The surface this binder covers is a patchwork of helices and loops on a DegT/DnrJ/EryC1/StrS aminotransferase family protein, with aromatic and aliphatic side chains lying among charged ones. Our binder is a 63-residue miniprotein with two helices. Every structure and binding outcome here comes from computer prediction, and none from measurement.

The target sequence: MKEIGGYFGLEELIRKEFYGDLLALNSGSNALLYLLKARQIKKIHIPYYLCDCISILLDNHGYQYEYYYVDSQFHPIFDKQLKQGEYLYVVNLYGQITEEKTRALKERYNQLILDHSQAFFQEPVEDVDTIYSCRKFFGVPDGAYLTTDAVLSEELEQDVSKDRMVHVLGRAEGNASDYYSDFIAINDSLSEVPLRTMSKLTSNIMGAVDYERARQIRNENYAFLNEQLAAENPLPVTIPDGAFAYPLLVEDGTNIRKKLAEEKIYIPLLWPNVLKDCPENSIEYQYAANILPLPCDQRYTIEDMAYLVKMLKKEQIVLNP

The starting binder: EKKTFDELFDEGEKAFKKLLDKRAKGKSSISQDDLDELYELMLMRTYEAYENGDNDTSFLNFD

A model of the two together, with the target as the first chain:
């Protein structure tokens, strides 16, 4: 029986989701799980240059996988014939894989999954299974979109996100550092999140995002960083639409991260497991250690980008006398 | 006696390596990209400990 009365909850916000026509799931990892199940995948080829969240998912669900290396342009070094039930999993790292390259990969391998967790604003290529992650770009605790023609026969429950919100809401009114204990507690509670559809709360928030504003700010910030840093960046990057971050390759990423953190500039390491799993002379190790993914997202102004460049140039001069 | 920022940062990096070892043995975390977010939060905790003159690095126990 429907409940009538009581106090008000959060209103349904009047906006439109960017990917409102795609399948909405509760996480990027579970979007992959959907594909693993629906396509009855037996074995998947994943890059070394990736978070360990994917290999942990595969291990936990009993799926076979093999690793491959990437080249200096983030493209897979992969020259095997895929057997029936084998898939190639390609990550569009920093949005650097073009539509043309994606179509070439699809033509050659056919059994392709493209992970756009770092390429939210790059729309899917026709007939390519493509995964989008919401929390990498927007203030939500979970959520993913998936384009595929694969159909999972079982019905999925809708997820609930209300108990995952405190750090997202707290950051909206304060500093991220003030809520990191809550984030850790939430993270511990998420240890076994089953495959579900996107929660009403996450869908509501995703429907309220000003996507054109976010996209434009990201483009302006990325272009500014590239204008200021391209001559000093040995990484041959392109300009993606609505960039995740600006990848700056430096000589000593650990030392620069340290110096920047002393100034309250917190640069992530993508990804710590790569430093454990790959040889020191590999592209993967060197990129994980020494690419600084500079934040260029919709939280920041050009003045913030100018400050970041100022601090980077100060530290590079010290490191490269 | 206050630890320098460099000392706290180095302790944070060491503790984070321990987290990586434990995660490789643990099997229950199915969260996308949380290692990079935990690394970033480690940076924030390190700065806060430094700013407050706090030599206690128990904040680096991610159990």
């Amino acid at each position: 029986m429907k409940e009538i009365g009581g106090y008000f909850g959060l209103e349904e916000l009047i906006r439109k989701e960017f990917y409102g026509d795609l399948l909405a799931l509760n996480s990027g990892s579970n979007a992959l799980l959907y594909l693993l199940k629906a396509r009855q995948i037996k074995k998947i080829h994943i890059p070394y240059y990736l978070c360990d969240c994917i290999s942990i998912l595969l291990d936990n669900h009993g799926y076979q996988y093999e690793y491959y290396y990437v080249d200096s342009q983030f493209h897979p070094i992969f020259d095997k014939q895929l057997k029936q039930g084998e898939y190639l999993y390609v990550v569009n790292l920093y949005g650097q894989i073009t539509e043309e390259k994606t179509r070439a990969l699809k033509e050659r391998y056919n059994q392709l999954i493209l992970d756009h967790s770092q390429a939210f604003f790059q729309e899917p290529v026709e007939d390519v299974d493509t995964i989008y992650s919401c929390r990498k770009f927007f203030g939500v605790p979970d959520g993913a979109y998936l384009t595929t023609d694969a159909v999972l026969s079982e019905e999925l429950e809708q997820d609930v996100s209300k108990d995952r919100m405190v750090h997202v809401l707290g950051r909206a009114e304060g500093n991220a550092s003030d809520y990191y204990s809550d984030f850790i507690a939430i993270n511990d509670s998420l240890s076994e999140v089953p495959l579900r559809t996107m929660s009403k709360l996450t869908s509501n928030i995703m429907g309220a995002v000003d996507y054109e504003r976010a996209r434009q700010i990201r483009n302006e910030n990325y272009a500014f960083l590239n204008e200021q840093l391209a001559a000093e960046n040995p990484l041959p990057v392109t300009i993606p639409d609505g960039a995740f971050a600006y990848p700056l390759l430096v000589e000593d990423g650990t030392n620069i991260r340290k110096k920047l953190a002393e100034e309250k500039i917190y640069i992530p390491l993508l990804w710590p497991n790569v430093l454990k799993d790959c040889p020191e002379n590999s592209i993967e190790y060197q990129y994980a250690a020494n690419i600084l993914p500079l934040p260029c997202d919709q939280r920041y102004t050009i003045e913030d980008m100018a400050y970041l460049v100022k601090m980077l140039k100060k530290e590079q001069i010290v490191l490269n006398p | 006696e206050k630890k320098t920022f460099d000392e706290l940062f180095d302790e944070g990096e060491k503790a984070f390596k321990k987290l990586l070892d434990k995660r490789a043995k643990g099997k229950s975390s199915i969260s996308q990209d949380d290692l990079d977010e935990l690394y970033e939060l480690m940076l924030m905790r390190t700065y806060e400990a430094y700013e407050n003159g706090d030599n206690d690095t128990s904040f680096l126990n991610f159990d």

At the outset, the binder's first helix runs past target K258, P272 and K276, while its second covers target Y180, F183, I184 and the loop around Y266. Each step applies several mutations to the parent sequence, the best design so far, so their individual effects are hard to separate.

We begin with F5Y, L43A and F62N, which together rank far worse. In the first helix, Y5 gains backbone hydrogen bonds to target K258 and E262 but loses A261. In the second, alanine hardly reaches target A261 and Y266, where leucine rested. Uncovering this nonpolar patch may be the cost.

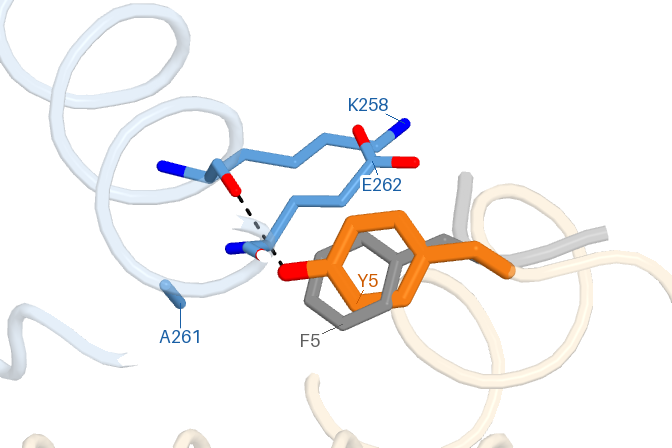
F5Y beside target K258, A261 and E262, with the old side chain gray, the new one orange and target residues blue. Here and below, any dashes link polar atoms that lie close in one sampled model; the description keeps to bonds found in a majority of the models.

With Q32S, D34T and D36E, computed binding goes up. Glutamine and aspartate at 32 and 34, early in the second helix, scarcely met the target. Now S32 hydrogen-bonds to target D52 and the C53 backbone, and T34 to target D188. Small hydroxyl groups plausibly suit these acidic neighbours. E36 keeps target L270 but loses W271. This becomes the parent sequence.

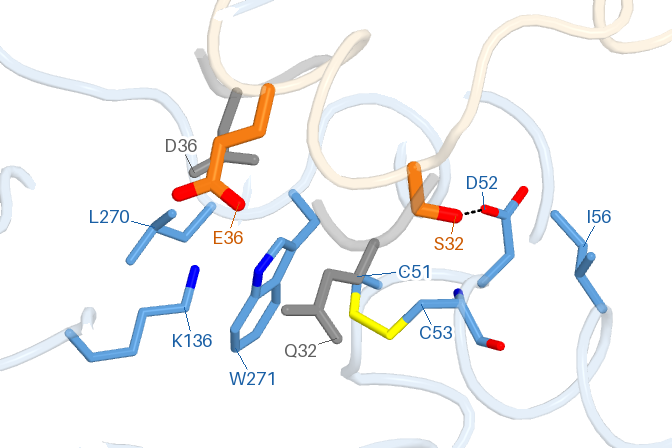
Q32S and D36E near target D52, C53, L270 and W271, with the old binder laid onto the new pose.

Adding E13D, D33S, R45K and F62W is predicted to strengthen binding. S33 gives up a salt bridge to target R135, but K45 adds packing against target S177 and Y180, and W62, in the tail, hydrogen-bonds to Y180. Position 13 remains peripheral, while binder E36 gains a salt bridge to target K136. Better coverage of Y180 may contribute, and we carry all four mutations forward.

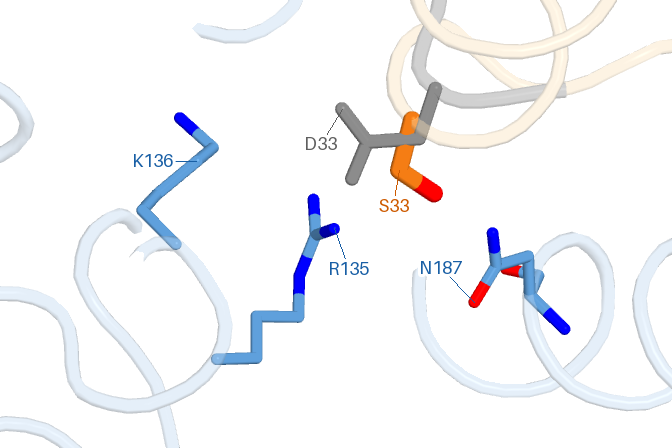
D33S near target R135, K136 and N187.

Next come L20W, S31N and K45N, and computed binding drops sharply. Tryptophan trades target P272 for N273. N31, in the connecting loop, loses serine's hydrogen bonds to target N187 and D188, and N45 lets go of S177 and Y180. Any of these losses could matter.

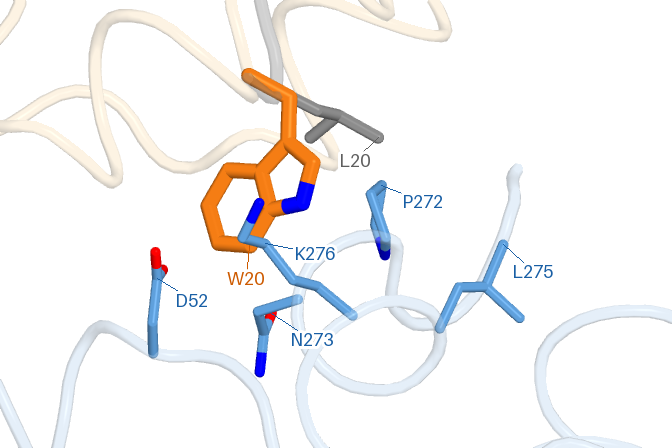
L20W among target P272, N273 and K276.

The combination L20K, L38Y, L41V and K45Q is predicted to bind far worse. K20 loses target K276, a like charge. Y38 no longer reaches target Y180, V41 exchanges F183 for I184, and Q45 only grazes Y180. The original leucines probably fit this hydrophobic face more closely.

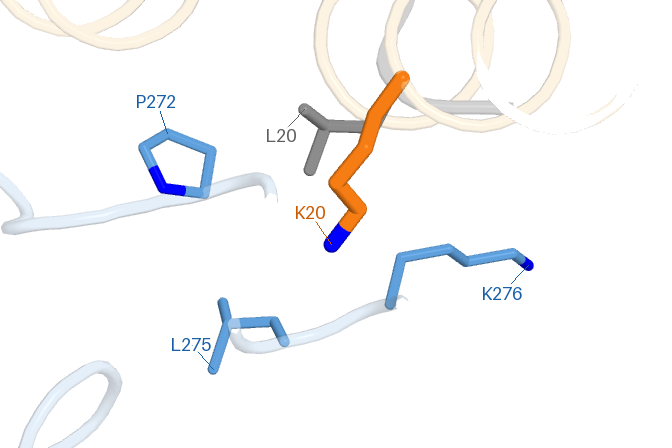
L20K beside target P272, L275 and K276.

F5Y returns with L41Y and E48F, and the design ranks far worse. Y5 again loses target A261, and Y41 leaves F183. F48 removes a negative charge near target D178 and rests on S177, which looks helpful, but neighbouring binder K45 loses its packing.

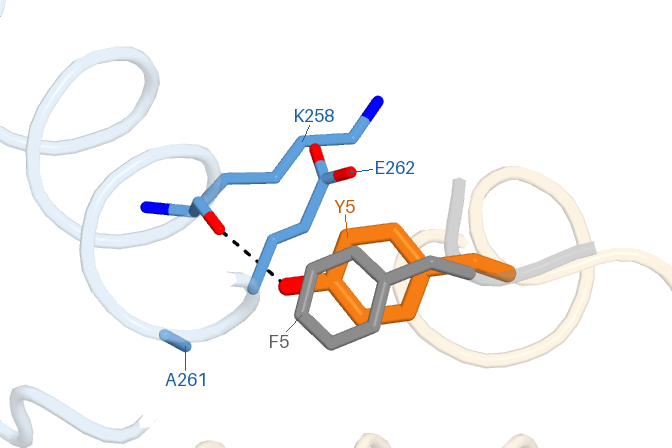
F5Y against target K258, A261 and E262.

Now take D13E, F16Y, E40R and L43K, which are predicted to weaken binding greatly. No reliable pose emerges, so the new contacts are unknown. In the parent sequence, E40 and L43 lie against the target's Y266 loop, and positive charges may be poorly tolerated so near target R257.

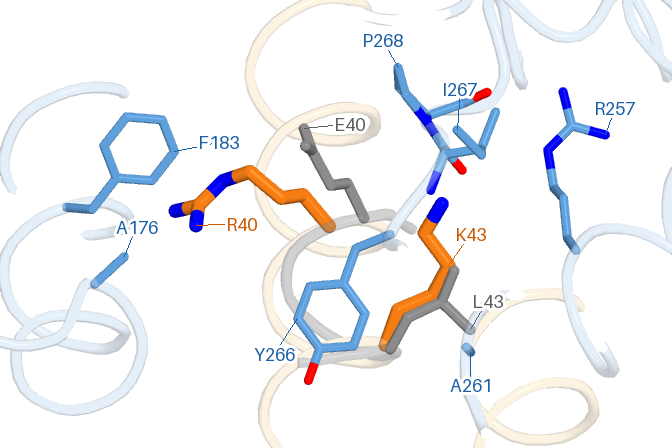
E40R and L43K near target R257, A261, Y266 and P268, with the variant laid onto the earlier design's pose.

F5W, R23V and E40Q rank worse. Tryptophan keeps all of phenylalanine's partners, and Q40 hydrogen-bonds to the target Y266 backbone. However, valine cannot form R23's salt bridge to target D52, and binder D21 loses its bridge to K276. The missing charge pairs may outweigh the gains.

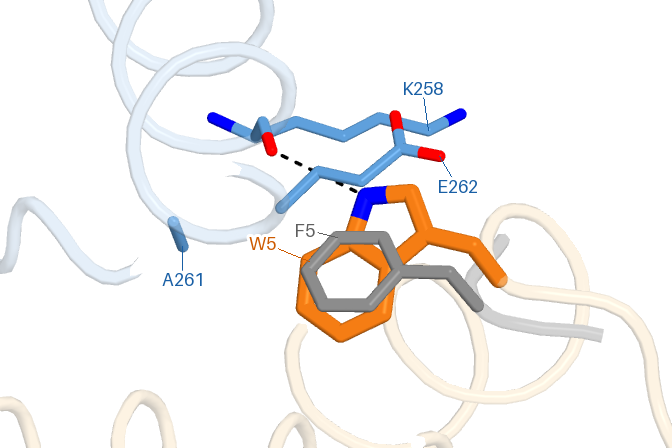
F5W beside target K258, A261 and E262.

For K14E, S29G, E36D and L38K, computed binding goes down a long way. Positions 14 and 29 have little contact before or after. The shorter D36 loses the salt bridge to target K136 and the hydrogen bond to W271, while K38 loses Y180 and brings a charge beside nonpolar I184.

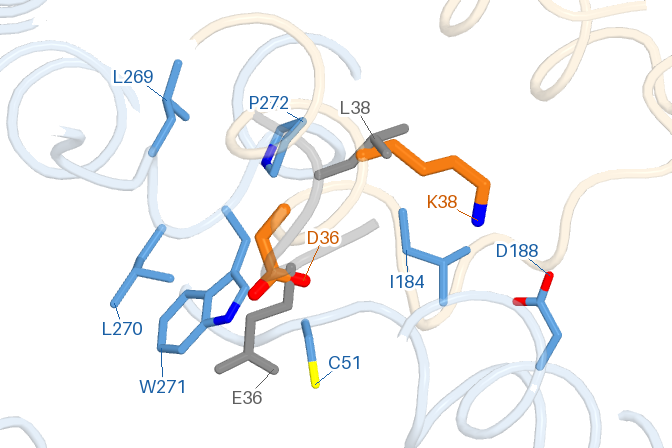
E36D and L38K near target I184, L270, W271 and P272.

T34W, L43Y and K45R are predicted to diminish binding substantially. W34 spreads across target R135, H167, F183 and their neighbours, but sacrifices threonine's hydrogen bond to D188. Y43 loses target A261, and R45 loses S177. A broader footprint at one position does not ensure a better design.

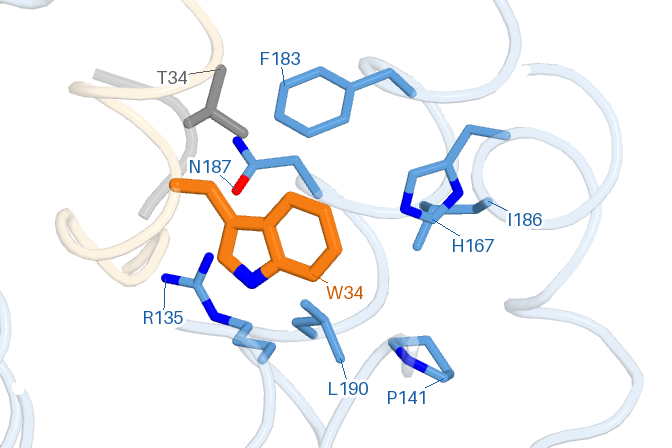
T34W among target R135, H167, F183 and N187.

The step with D6N, M42A, L43M and F59Q ranks worse. N6 removes a like charge near target E262, M43 keeps leucine's partners, and position 42 had little contact to lose. In the tail, Q59 abandons phenylalanine's packing on target Y180, one possible cause.

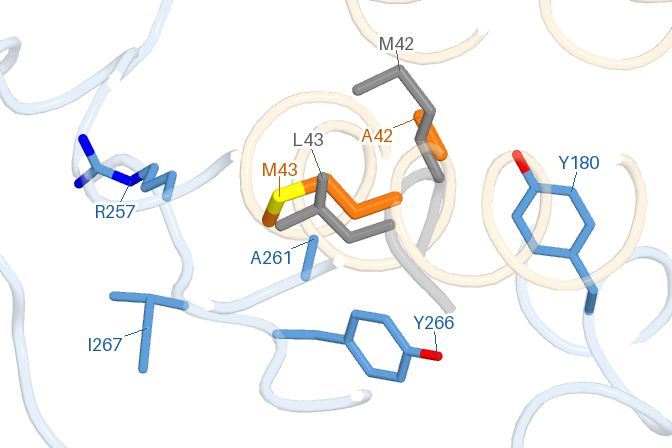
L43M and M42A near target Y180, A261 and Y266.

Computed binding goes down with R23D, S32A, E37A and Y47W. D23 swaps target D52 for K276, whose bridge to binder D21 disappears. A32 lacks serine's hydroxyl, and A37 cannot pair with target R135. W47 retains tyrosine's partners, so the polar losses seem likelier explanations.

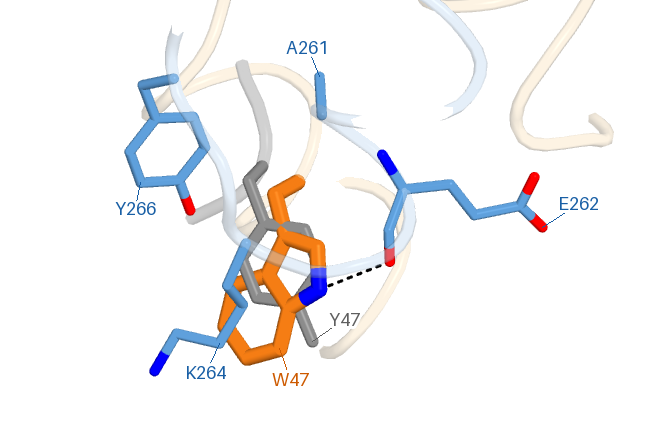
Y47W beside target E262, K264 and Y266.

D13S, E36D, L38R and L41D together are predicted to bind far worse. Position 13 stays marginal, and D36 again misses target K136. R38 gains a salt bridge to target D188 but loses Y180, while D41 loses F183. Charges likely make poor replacements for leucine on this hydrophobic face.

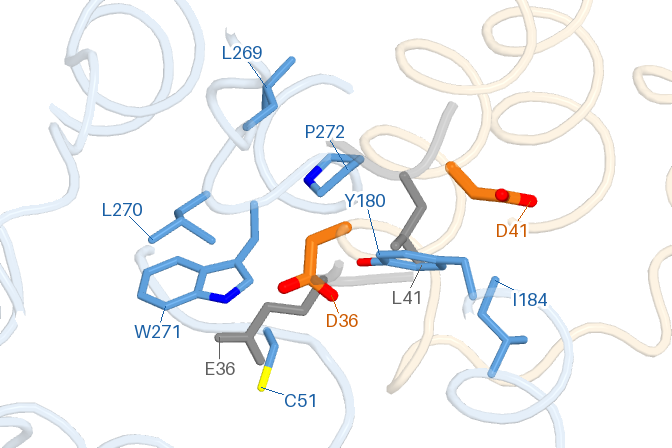
E36D and L41D near target Y180, I184, L270 and W271.

Then D21S, E36K, E37A and K45I send computed binding steeply down. The first three remove salt bridges to target K276, K136 and R135, respectively, and I45 makes no lasting contact. These basic target residues appear to favor acidic partners.

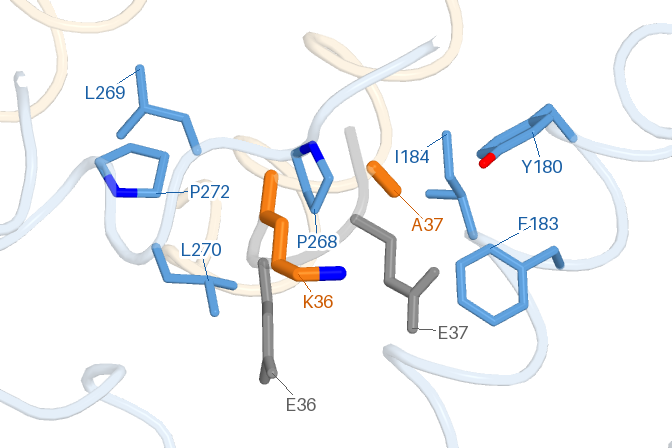
E36K and E37A near target Y180, F183, L270 and P272.

With F5L, R23Q, S33T and L35F, the design ranks far worse. L5 retains only target E262, and Q23 loses the bridge to target D52. T33 gains contact with target N187, and F35 stays on P272. The losses along the first helix may dominate.

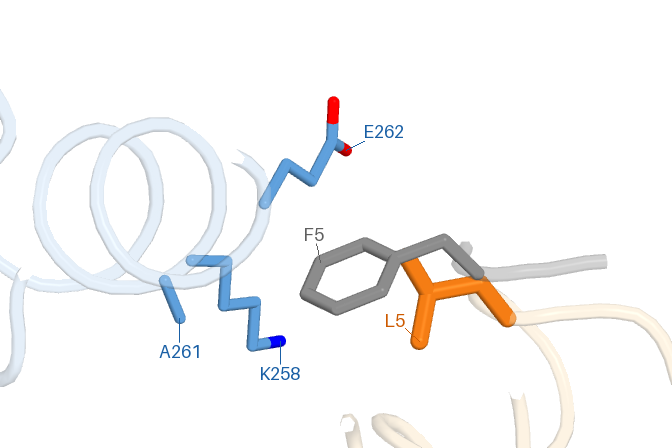
F5L near target K258, A261 and E262.

F5H, L20K and A24R are predicted to weaken binding markedly. H5 hydrogen-bonds to target E262 but leaves A261. K20 loses target K276, R24 presses against it, and binder D21's bridge to it breaks. Crowding positive charges around that lysine is plausibly unfavorable.

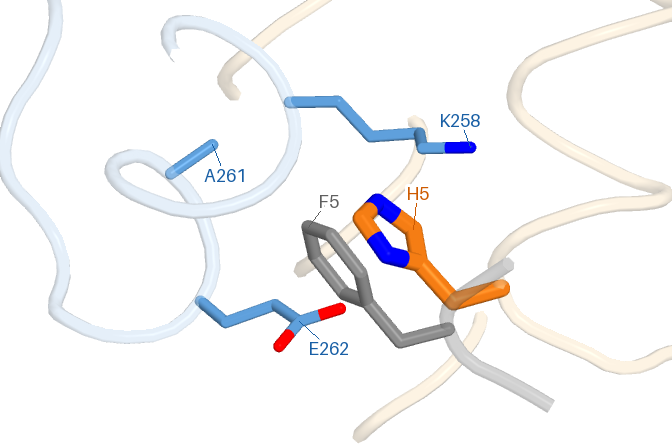
F5H beside target K258, A261 and E262.

D6H, F9R and E40K rank far worse. Again the pose is too uncertain to read contacts. Arginine replaces a ring that lay against target T254 and K258, so repulsion is possible. Both designs without a reliable pose also carry a positive residue at 40, though neither isolates it.

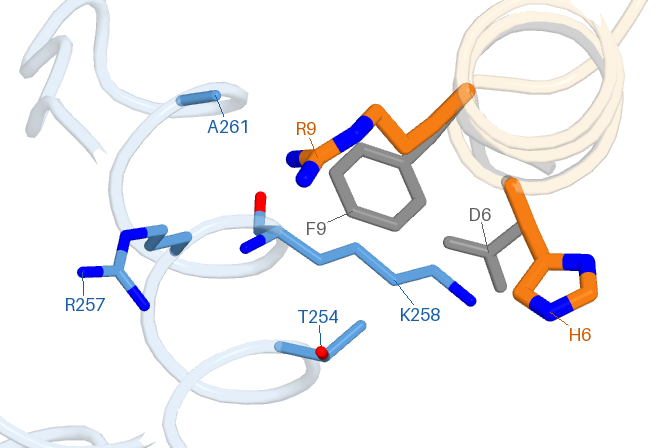
D6H and F9R near target T254, R257 and K258, with the variant laid onto the earlier design's pose.

The best design overall comes from the third step and carries E13D, Q32S, D33S, D34T, D36E, R45K and F62W. It ranks far better than the start, with a confidently predicted interface.

Its sequence: EKKTFDELFDEGDKAFKKLLDKRAKGKSSISSSTLEELYELMLMKTYEAYENGDNDTSFLNWD

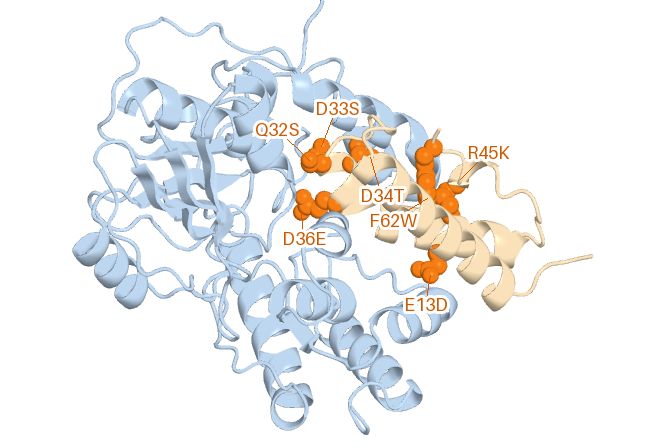
The final complex, with the target pale blue, the binder pale orange and side chains that differ from the start as orange spheres.

So what does this target want? With the caution that mutations came in groups, the predictions favor a hydrophobic core: binder F5 and L43 over target A261, F9 against K258, F16, L20 and L35 around P272, and L38 and L41 across Y180, F183 and I184. Binder K45, F59 and W62 add further cover for Y180.

Around that core, they favor small hydroxyl side chains at binder positions 31, 32 and 34, facing target D188 and D52. They also favor matched charges: binder D21 with target K276, R23 with D52, E37 with R135, and E36 with K136, which aspartate misses in this setting. The changes to avoid are charges replacing the core leucines, positive residues at 9 or 40, and bulk that costs an existing hydrogen bond.